The target is the (S)-ureidoglycine aminohydrolase cupin domain-containing protein from Mesangiospermae; the sequence shown may be one domain of it.
Target sequence: MTTTEKSGIKIVKNPPESKLTDLGVRSWPKWGCPPSKFPWTYSAKETCYLLKGKVKVYPEGSDEGVEIGAGDLVVFPKGMNCTWDVSETVDKHYNFE
Starting binder, a 64-residue minibinder: QYSPKVMEFIEYMDYSIQQQKSVERALRIAKQAIKIAEASGFSPDEIDFIKENAEDAIEEFLKQ

The predicted pose of the binder on its target:
């Protein structure tokens, strides 16, 4: 299990199932989208777990993207404006605070 | 009849709307889907069709 933080985005790569169970991740609602590129604003802190996908997230004002993908547990801070660049179809569980 | 790209977008939009746990969240997802469509290079006619399908998806959600 690898934990990193970049541009305020926290990423846990391939968390153990016990961590997902403890958080209740698999009971959260799901969301998906095909390859696309779009702006996004987090009006609340979002935690999500990607079942499928490959995404590069560009926080506002940054040229360096943060790559997330299948098996990542990701936390986006409240108030973040970013651009999602989806290169592989996304399916994820998510929860807002 | 619309392109495969439009139909795929609608498929995932409908999927996402039906996966929500409340009407407030379903409506939020529908609004977000429209913003995504507007940023994704679809034509005005394609955007109108996507909006119609978002309305249909919300109506379906409410019937459950």
């Amino acid at each position: 299990m690898t934990t990193t933080e970049k541009s305020g985005i926290k990423i846990v790569k391939n968390p153990p199932e016990s961590k997902l169970t403890d958080l209740g991740v698999r009971s959260w609602p799901k969301w998906g989208c095909p390859p696309s590129k779009f702006p996004w604003t987090y009006s609340a802190k979002e935690t999500c777990y990607l079942l499928k996908g490959k995404v590069k997230v560009y926080p506002e004002g940054s040229d360096e993207g943060v790559e997330i993908g299948a098996g990542d547990l990701v936390v986006f801070p409240k108030g973040m404006n970013c651009t999602w660049d989806v290169s592989e179809t996304v399916d994820k569980h998510y929860n807002f605070e | 009849q619309y392109s495969p790209k439009v139909m795929e977008f609608i498929e995932y939009m409908d999927y996402s709307i039906q996966q929500q746990k409340s009407v407030e969240r379903a409506l939020r997802i529908a609004k977000q889907a429209i913003k995504i469509a507007e940023a994704s290079g679809f034509s005005p006619d394609e955007i109108d069709f996507i909006k119609e399908n978002a309305e249909d998806a919300i109506e379906e959600f409410l019937k459950q």
The structures here are computed, and so is the direction of every change in binding; no measurement has confirmed any of them.

Problem: Ile36 sits in the binder's second helix. The variant Ile36→Leu keeps the side chain greasy and the same size but moves a branch. What happens to binding?

Solution: The variant is predicted to bind much more weakly, so Ile36 stays. In the starting design Ile36 packs against the target's Phe38 and Trp40; with Leu36 the model no longer places the binder reliably, and no new contacts can be read. Since greasiness and size are kept, the side chain's shape may matter here, though the contacts cannot prove it.

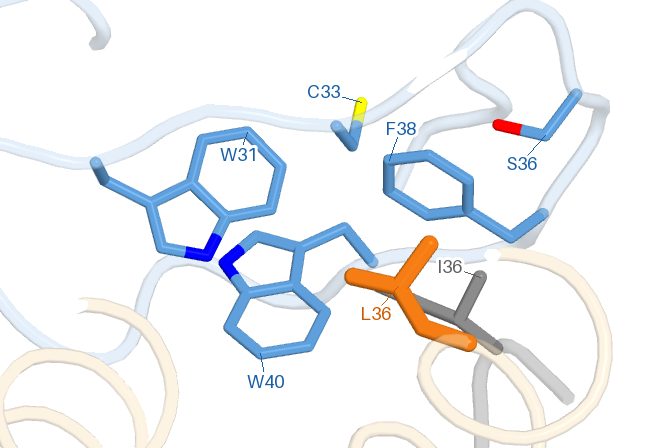
Close-up of Ile36→Leu, with the old side chain gray, the new one orange and the target's Trp31, Cys33, Ser36, Phe38 and Trp40 blue. Each close-up shows one of several predicted models, with close polar atoms joined by dashes; only those that persist from model to model count as bonds in the text.

Problem: At the same helix position, the variant Ile36→Glu swaps a greasy side chain for a negatively charged one. How does it compare with the best design so far?

Solution: Much weaker binding is predicted, and the best design so far is unchanged. Ile36 lies against the target's Phe38 and Trp40, whereas the model finds no dependable placement for the Glu36 variant. A likely reason is that a charge is poorly suited to two aromatic neighbors.

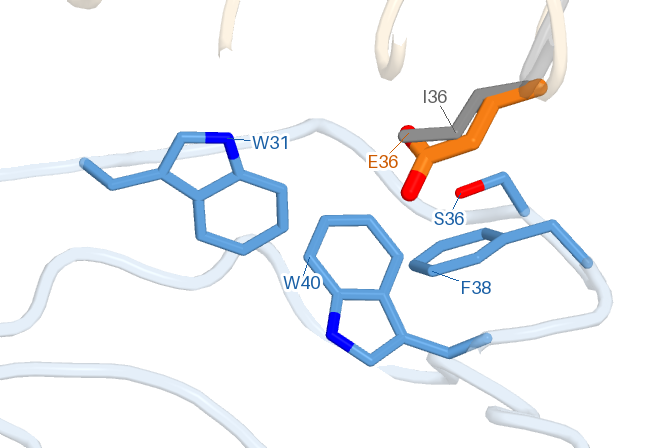
Close-up of Ile36→Glu, laid onto the earlier design's pose, with the target's Trp31, Ser36, Phe38 and Trp40.

Problem: The variant Ile36→Val is gentler still: it stays greasy and branched, and only gets smaller. Does the interface tolerate it?

Solution: Not according to the model, which expects the variant to bind much more weakly; Ile36 is kept. The packing of Ile36 on the target's Phe38 and Trp40 is replaced by a pose too uncertain to interpret. The lost bulk may leave those aromatic rings less well covered, but so large a drop is more than the contacts explain.

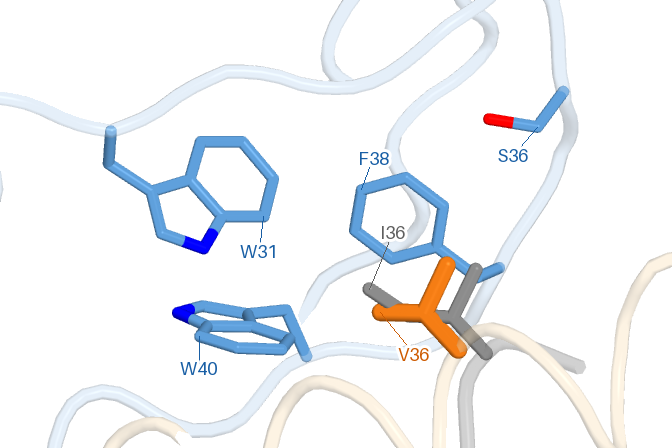
Close-up of Ile36→Val, with the target's Trp31, Ser36, Phe38 and Trp40.

Problem: Arg25 is near the start of the second helix. The variant Arg25→Ile removes its positive charge and shortens it. What is the effect?

Solution: The variant is predicted to bind much more weakly and is not carried forward. Arg25 packs on the target's Phe96; for Ile25 the model gives no trustworthy arrangement. Arginine can lie along an aromatic ring with its long, charged side chain, and losing that ability is a plausible cause.

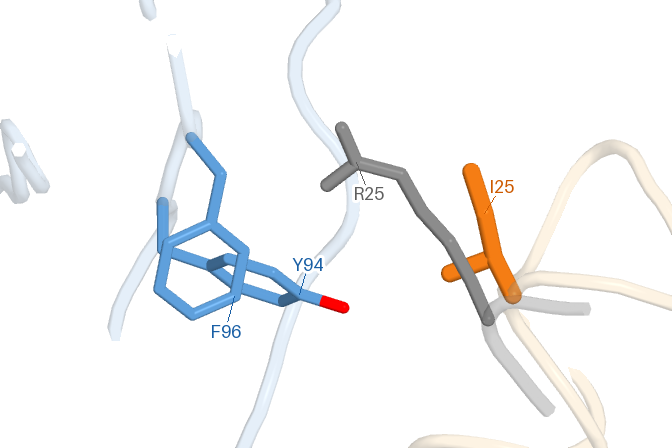
Close-up of Arg25→Ile, with the target's Tyr94 and Phe96.

Problem: Gln64 is the binder's last residue. The variant Gln64→Arg adds a positive charge there. Does binding respond?

Solution: Hardly: the variant is predicted to bind about as tightly as the best design so far, which stays as it is. Neither Gln64 nor Arg64 holds a steady contact with the target. A side chain that meets nothing probably has little to offer, whatever its charge.

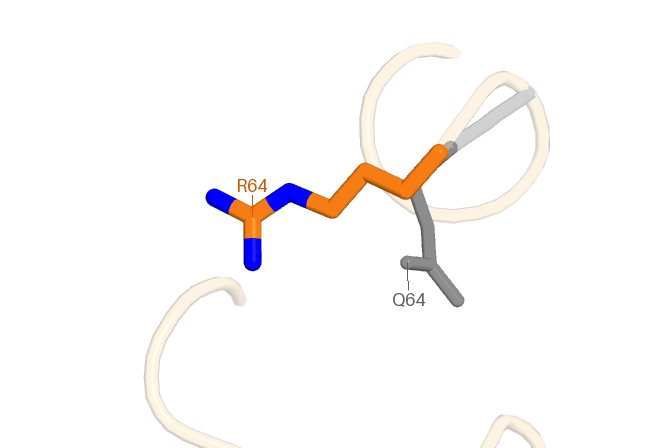
Close-up of Gln64→Arg, where no target residue is close enough to be drawn.

Problem: Glu8 lies in the first helix. The variant Glu8→Arg reverses its charge and lengthens it. Is this better or worse?

Solution: Worse by a wide margin, the model predicts: the variant binds much more weakly, and Glu8 remains. Glu8 packs on the target's Pro34, and the Arg8 variant yields no pose worth trusting. The larger side chain or the reversed charge could be to blame; the contacts do not say which.

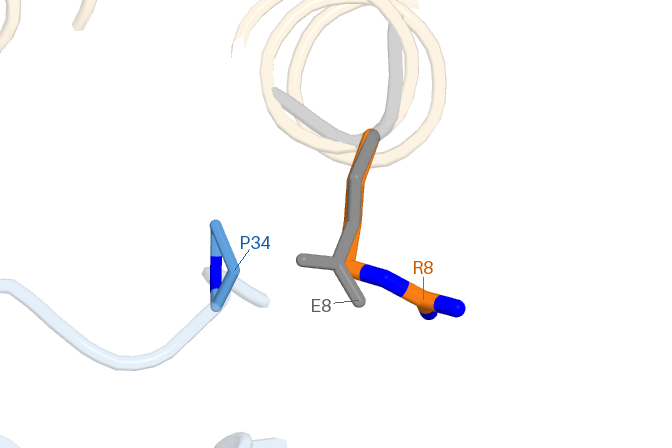
Close-up of Glu8→Arg, laid onto the earlier design's pose, with the target's Pro34.

Problem: Gln20 is in the loop joining the first two helices. The variant Gln20→Asn keeps the amide but shortens the side chain by one carbon. Does that matter?

Solution: It appears to matter greatly, as the variant is predicted to bind much more weakly and Gln20 is retained. Gln20 hydrogen-bonds to the backbone of the target's Lys30 and to Tyr94, which it also packs against. None of this can be confirmed for Asn20, whose pose is unreliable. The amide is still present, so reduced reach is the likeliest explanation.

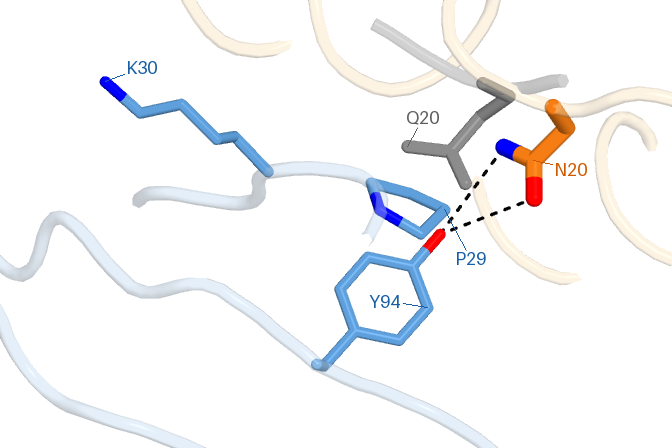
Close-up of Gln20→Asn, with the target's Pro29, Lys30 and Tyr94.

Problem: Tyr12 is in the middle of the first helix. The variant Tyr12→Lys trades an aromatic ring for a flexible, charged chain. How does it fare?

Solution: Binding is predicted to be much weaker, and Tyr12 stays. Its ring packs across the target's Gly32, Cys33, Pro34 and Thr89, while the Lys12 variant has no settled pose in the model. Lysine lacks the broad, flat surface of a ring, which probably covers this patch better.

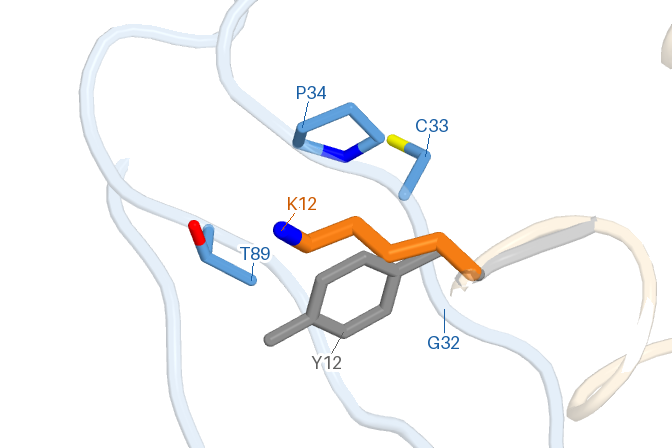
Close-up of Tyr12→Lys, laid onto the earlier design's pose, with the target's Gly32, Cys33, Pro34 and Thr89.

Problem: Ser16, also in the first helix, is small and polar. The variant Ser16→Arg makes it long and charged. Does the added reach help?

Solution: No; the variant is predicted to bind much more weakly and is dropped. Ser16 packs on the target's Trp31 and hydrogen-bonds to the backbone of Gly32, but with Arg16 the modelled complex becomes too uncertain to read. The space that suits serine is probably too tight for arginine.

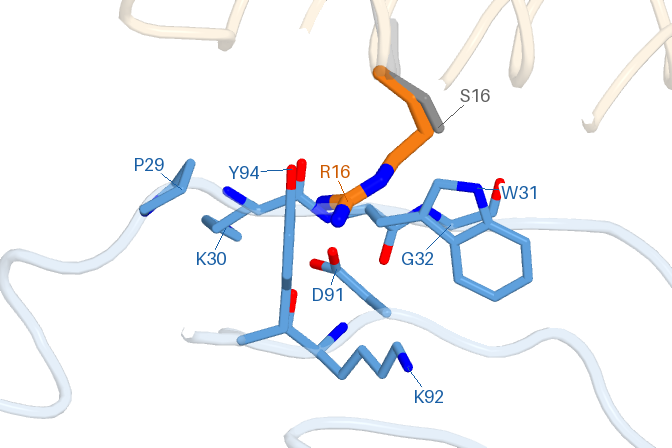
Close-up of Ser16→Arg, laid onto the earlier design's pose, with the target's Pro29, Lys30, Trp31, Gly32, Asp91, Lys92 and Tyr94.

Problem: Two first-helix residues shrink together in the variant Phe9→Val/Gln19→Ser. What do the mutations do as a pair?

Solution: The pair is predicted to bind more weakly, so Phe9 and Gln19 are both kept. The contacts barely move: residue 9 only grazes the target's Pro34 before and after, and residue 19 packs on Lys30 either way. Smaller side chains may simply bury less surface, but the two effects cannot be separated.

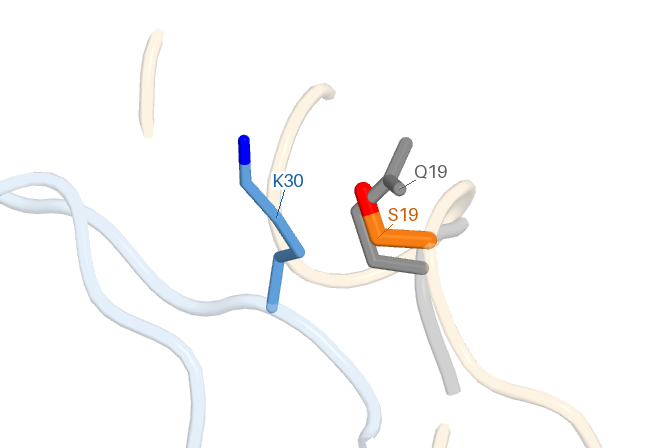
Close-up of Gln19→Ser from the paired variant, with the target's Lys30.

Problem: Lys21 follows Gln20 in the loop between the helices. The variant Lys21→Phe replaces a charged chain with an aromatic ring. Which does the target prefer?

Solution: The ring: this variant is predicted to bind more tightly, and Phe21 becomes part of the best design so far. Lys21 hydrogen-bonds to the backbone of the target's Ser27 and packs on Pro29. Phe21 gives up that bond but packs on Ser27, Trp28 and Pro29, while the binder's Arg28 loses its packing on Phe96. Aromatic contact with Trp28 and Pro29 plausibly outweighs the losses.

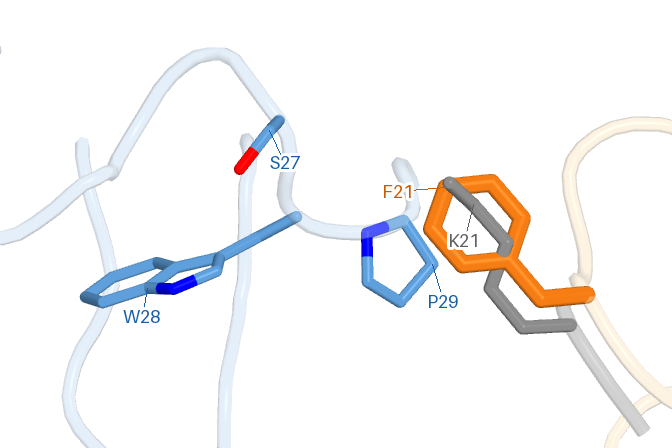
Close-up of Lys21→Phe, with the target's Ser27, Trp28 and Pro29.

Problem: Ile29 is in the second helix. The variant Ile29→Val trims one carbon from it. Is the difference felt?

Solution: Scarcely, since the variant is predicted to bind about as tightly; the best design so far keeps Ile29. Both side chains pack on the target's Trp31. Valine is still greasy and branched, which is probably enough for this contact.

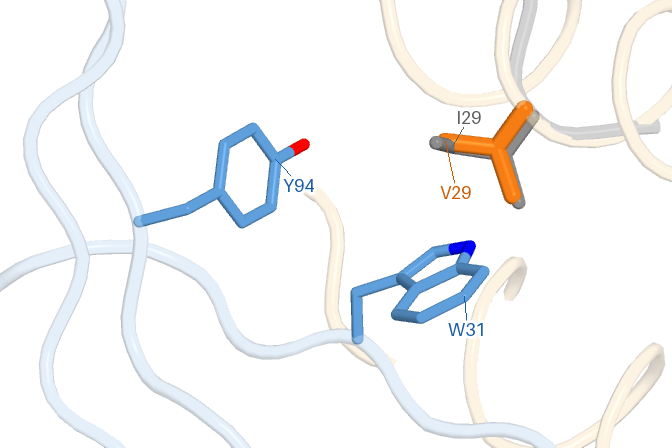
Close-up of Ile29→Val, with the target's Trp31 and Tyr94.

Problem: With Phe21 in place, the variant Arg25→Ile/Ile36→Val changes two second-helix positions together. Does the new background make room for them?

Solution: It does not seem to. The variant is predicted to bind much more weakly, and Arg25 and Ile36 both remain. Beforehand, Arg25 lightly touches the target's Tyr94 and Phe96, and Ile36 packs on Phe38; afterwards the model commits to no clear pose. Each mutation alone gave a similar result on the starting design, so neither can be singled out here.

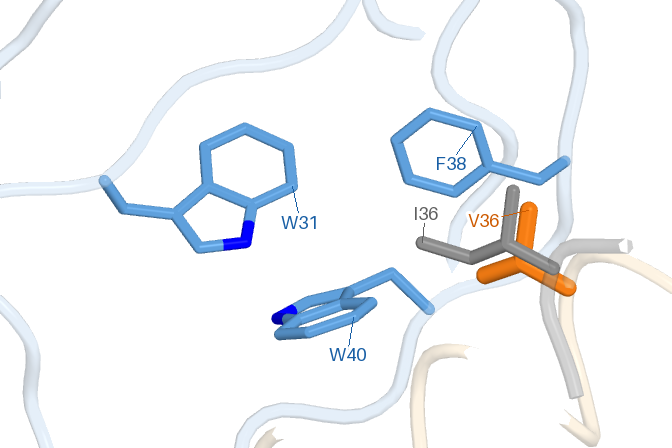
Close-up of Ile36→Val from the paired variant, with the target's Trp31, Phe38 and Trp40.

Problem: The variant Phe21→Leu/Ile36→Asn makes the loop residue greasy but not aromatic, and the helix residue polar. What is the combined effect?

Solution: The two together are predicted to bind more weakly, and Phe21 and Ile36 stay. Leu21 keeps packing on the target's Pro29 but loses Ser27 and Trp28, while Asn36 still packs on Phe38. The narrower reach of leucine may contribute, though the polar residue at 36 could also share the blame.

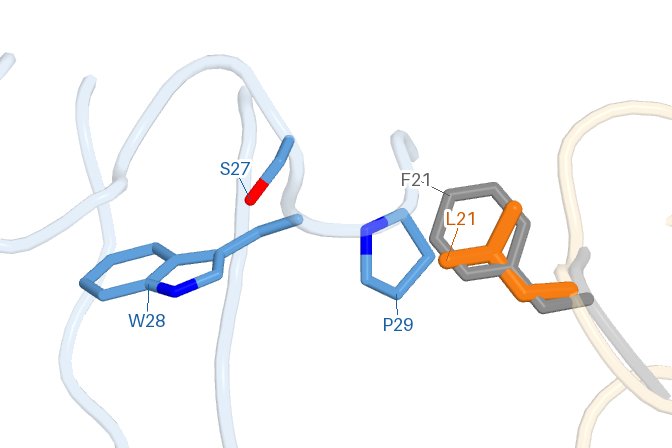
Close-up of Phe21→Leu from the paired variant, with the target's Ser27, Trp28 and Pro29.

Problem: Ser40 is in the loop after the second helix. The variant Ser40→Asn gives it a longer, amide-bearing side chain. Does it find anything to hold?

Solution: It does, and the variant is predicted to bind more tightly, so Asn40 joins the best design so far. Ser40 only brushes the target's Lys37; Asn40 packs on Ser36 and hydrogen-bonds to the backbone of Lys37. Tyr12 loses its packing on Cys33 in exchange. The extra reach of a polar side chain is the likely gain.

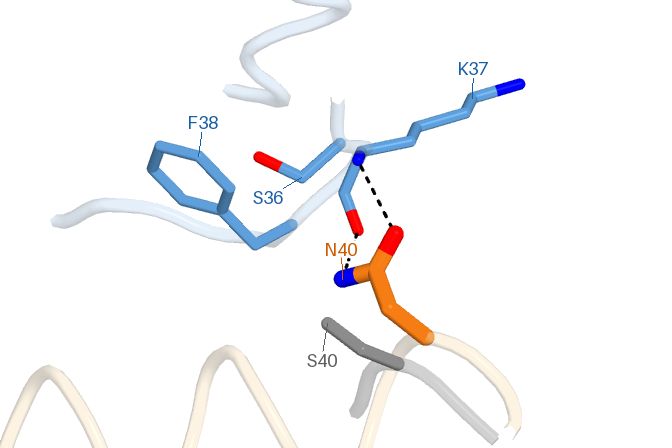
Close-up of Ser40→Asn, with the target's Ser36, Lys37 and Phe38.

Problem: The variant Glu8→Trp/Ile29→Thr puts a large aromatic residue in the first helix and a more polar one in the second. How does the pair behave?

Solution: Much weaker binding is predicted, and Glu8 and Ile29 are retained. Glu8 packs on the target's Pro34 and Ile29 on Trp31, but the model offers no firm pose for the variant. Trp8 may be too bulky, or Thr29 too polar; the pair does not reveal which.

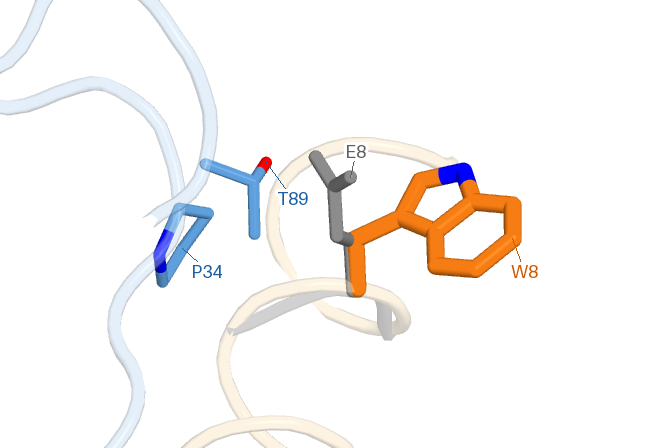
Close-up of Glu8→Trp from the paired variant, laid onto the earlier design's pose, with the target's Pro34 and Thr89.

Problem: Tyr15 is in the first helix. The variant Tyr15→Asp replaces its ring and hydroxyl with a short, negatively charged side chain. What follows?

Solution: The variant is predicted to bind much more weakly, and Tyr15 stays. Tyr15 hydrogen-bonds to the target's Lys30 and Asp91 and packs on Asp91, whereas Asp15 holds no steady contact. Tyr12 regains Cys33 and Arg28 regains Phe96, evidently without making up the loss. Asp15 is shorter and shares the negative charge of Asp91, which probably hurts.

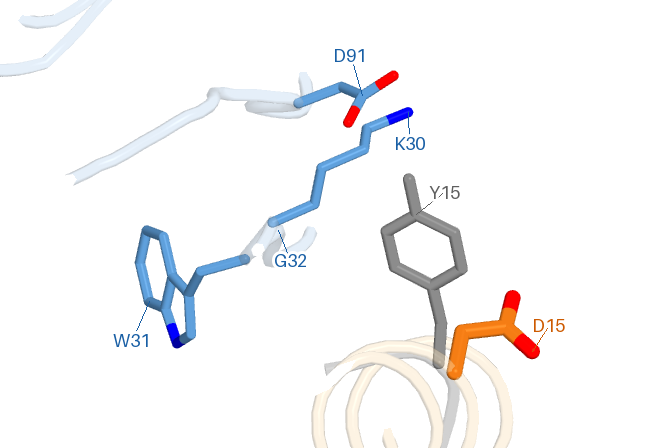
Close-up of Tyr15→Asp, with the target's Lys30, Trp31, Gly32 and Asp91.

Problem: The variant Tyr12→Trp/Gln19→Arg enlarges one aromatic residue of the first helix and gives another position a positive charge. Is the pair an improvement?

Solution: Yes, by prediction: it binds more tightly, and Trp12 and Arg19 are both carried forward. Tyr12 packs on the target's Gly32, Pro34 and Thr89; Trp12 keeps these and adds Asp91. Residue 19 packs on Lys30 before and after, and Ile36 gains Cys33. The wider ring of tryptophan may help, but the pair leaves the credit undivided.

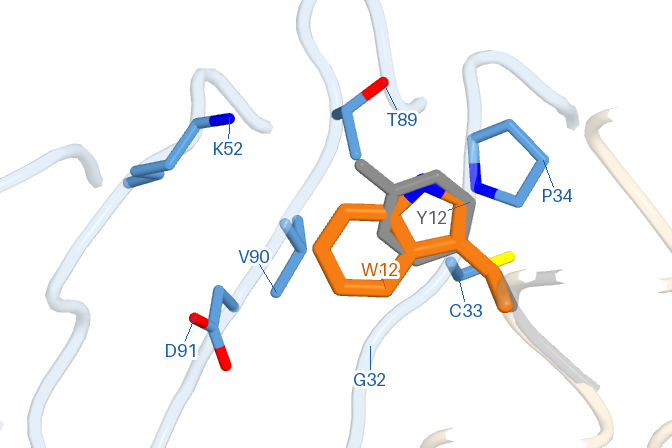
Close-up of Tyr12→Trp from the paired variant, with the target's Gly32, Cys33, Pro34, Lys52, Thr89, Val90 and Asp91.

The overall best design carries Tyr12→Trp, Gln19→Arg, Lys21→Phe and Ser40→Asn, and is predicted to bind much more tightly than the starting binder.
Final binder: QYSPKVMEFIEWMDYSIQRQFSVERALRIAKQAIKIAEANGFSPDEIDFIKENAEDAIEEFLKQ

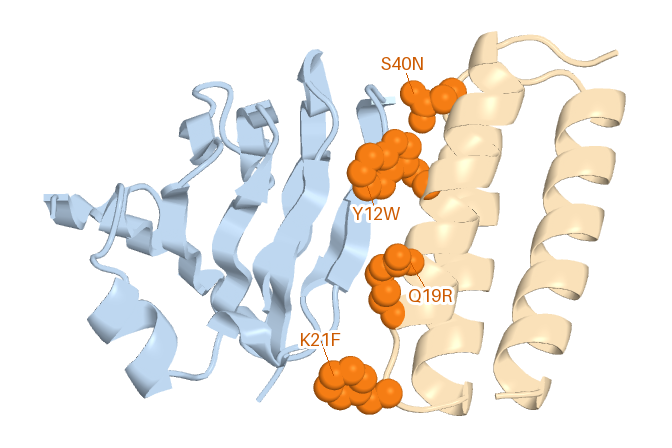
The whole final complex, with the target pale blue, the binder pale orange and the side chains that differ from the start shown as orange spheres.

What does this target want from a binder? In the first helix, the predictions favor a broad aromatic residue at 12, over Gly32, Pro34 and Thr89, and a tyrosine at 15 to reach Lys30 and Asp91. Position 16 favors a small serine beside Trp31 and Gly32 over a long arginine. Glu8 is best left alone: arginine fails there, and tryptophan fails in a pair. At 19, arginine appears in a stronger pair and serine in a weaker one, so its own share is unknown.

In the loop between the helices, glutamine at 20 has the length to reach Lys30 and Tyr94, and an aromatic ring at 21 suits Ser27, Trp28 and Pro29 better than lysine does. In the second helix, keep Arg25 near Tyr94 and Phe96, and Ile36 against Phe38; every replacement tried at either position, alone or paired, is predicted to weaken binding. Position 29 accepts isoleucine or valine against Trp31, with threonine in doubt because it was tried only in a pair. Just beyond that helix, asparagine at 40 can hold Ser36 and Lys37.

The predictions therefore advise against charge at 12 or 36, a short acidic residue at 15 and extra bulk at 16. They also suggest spending little effort on position 64, which touches nothing.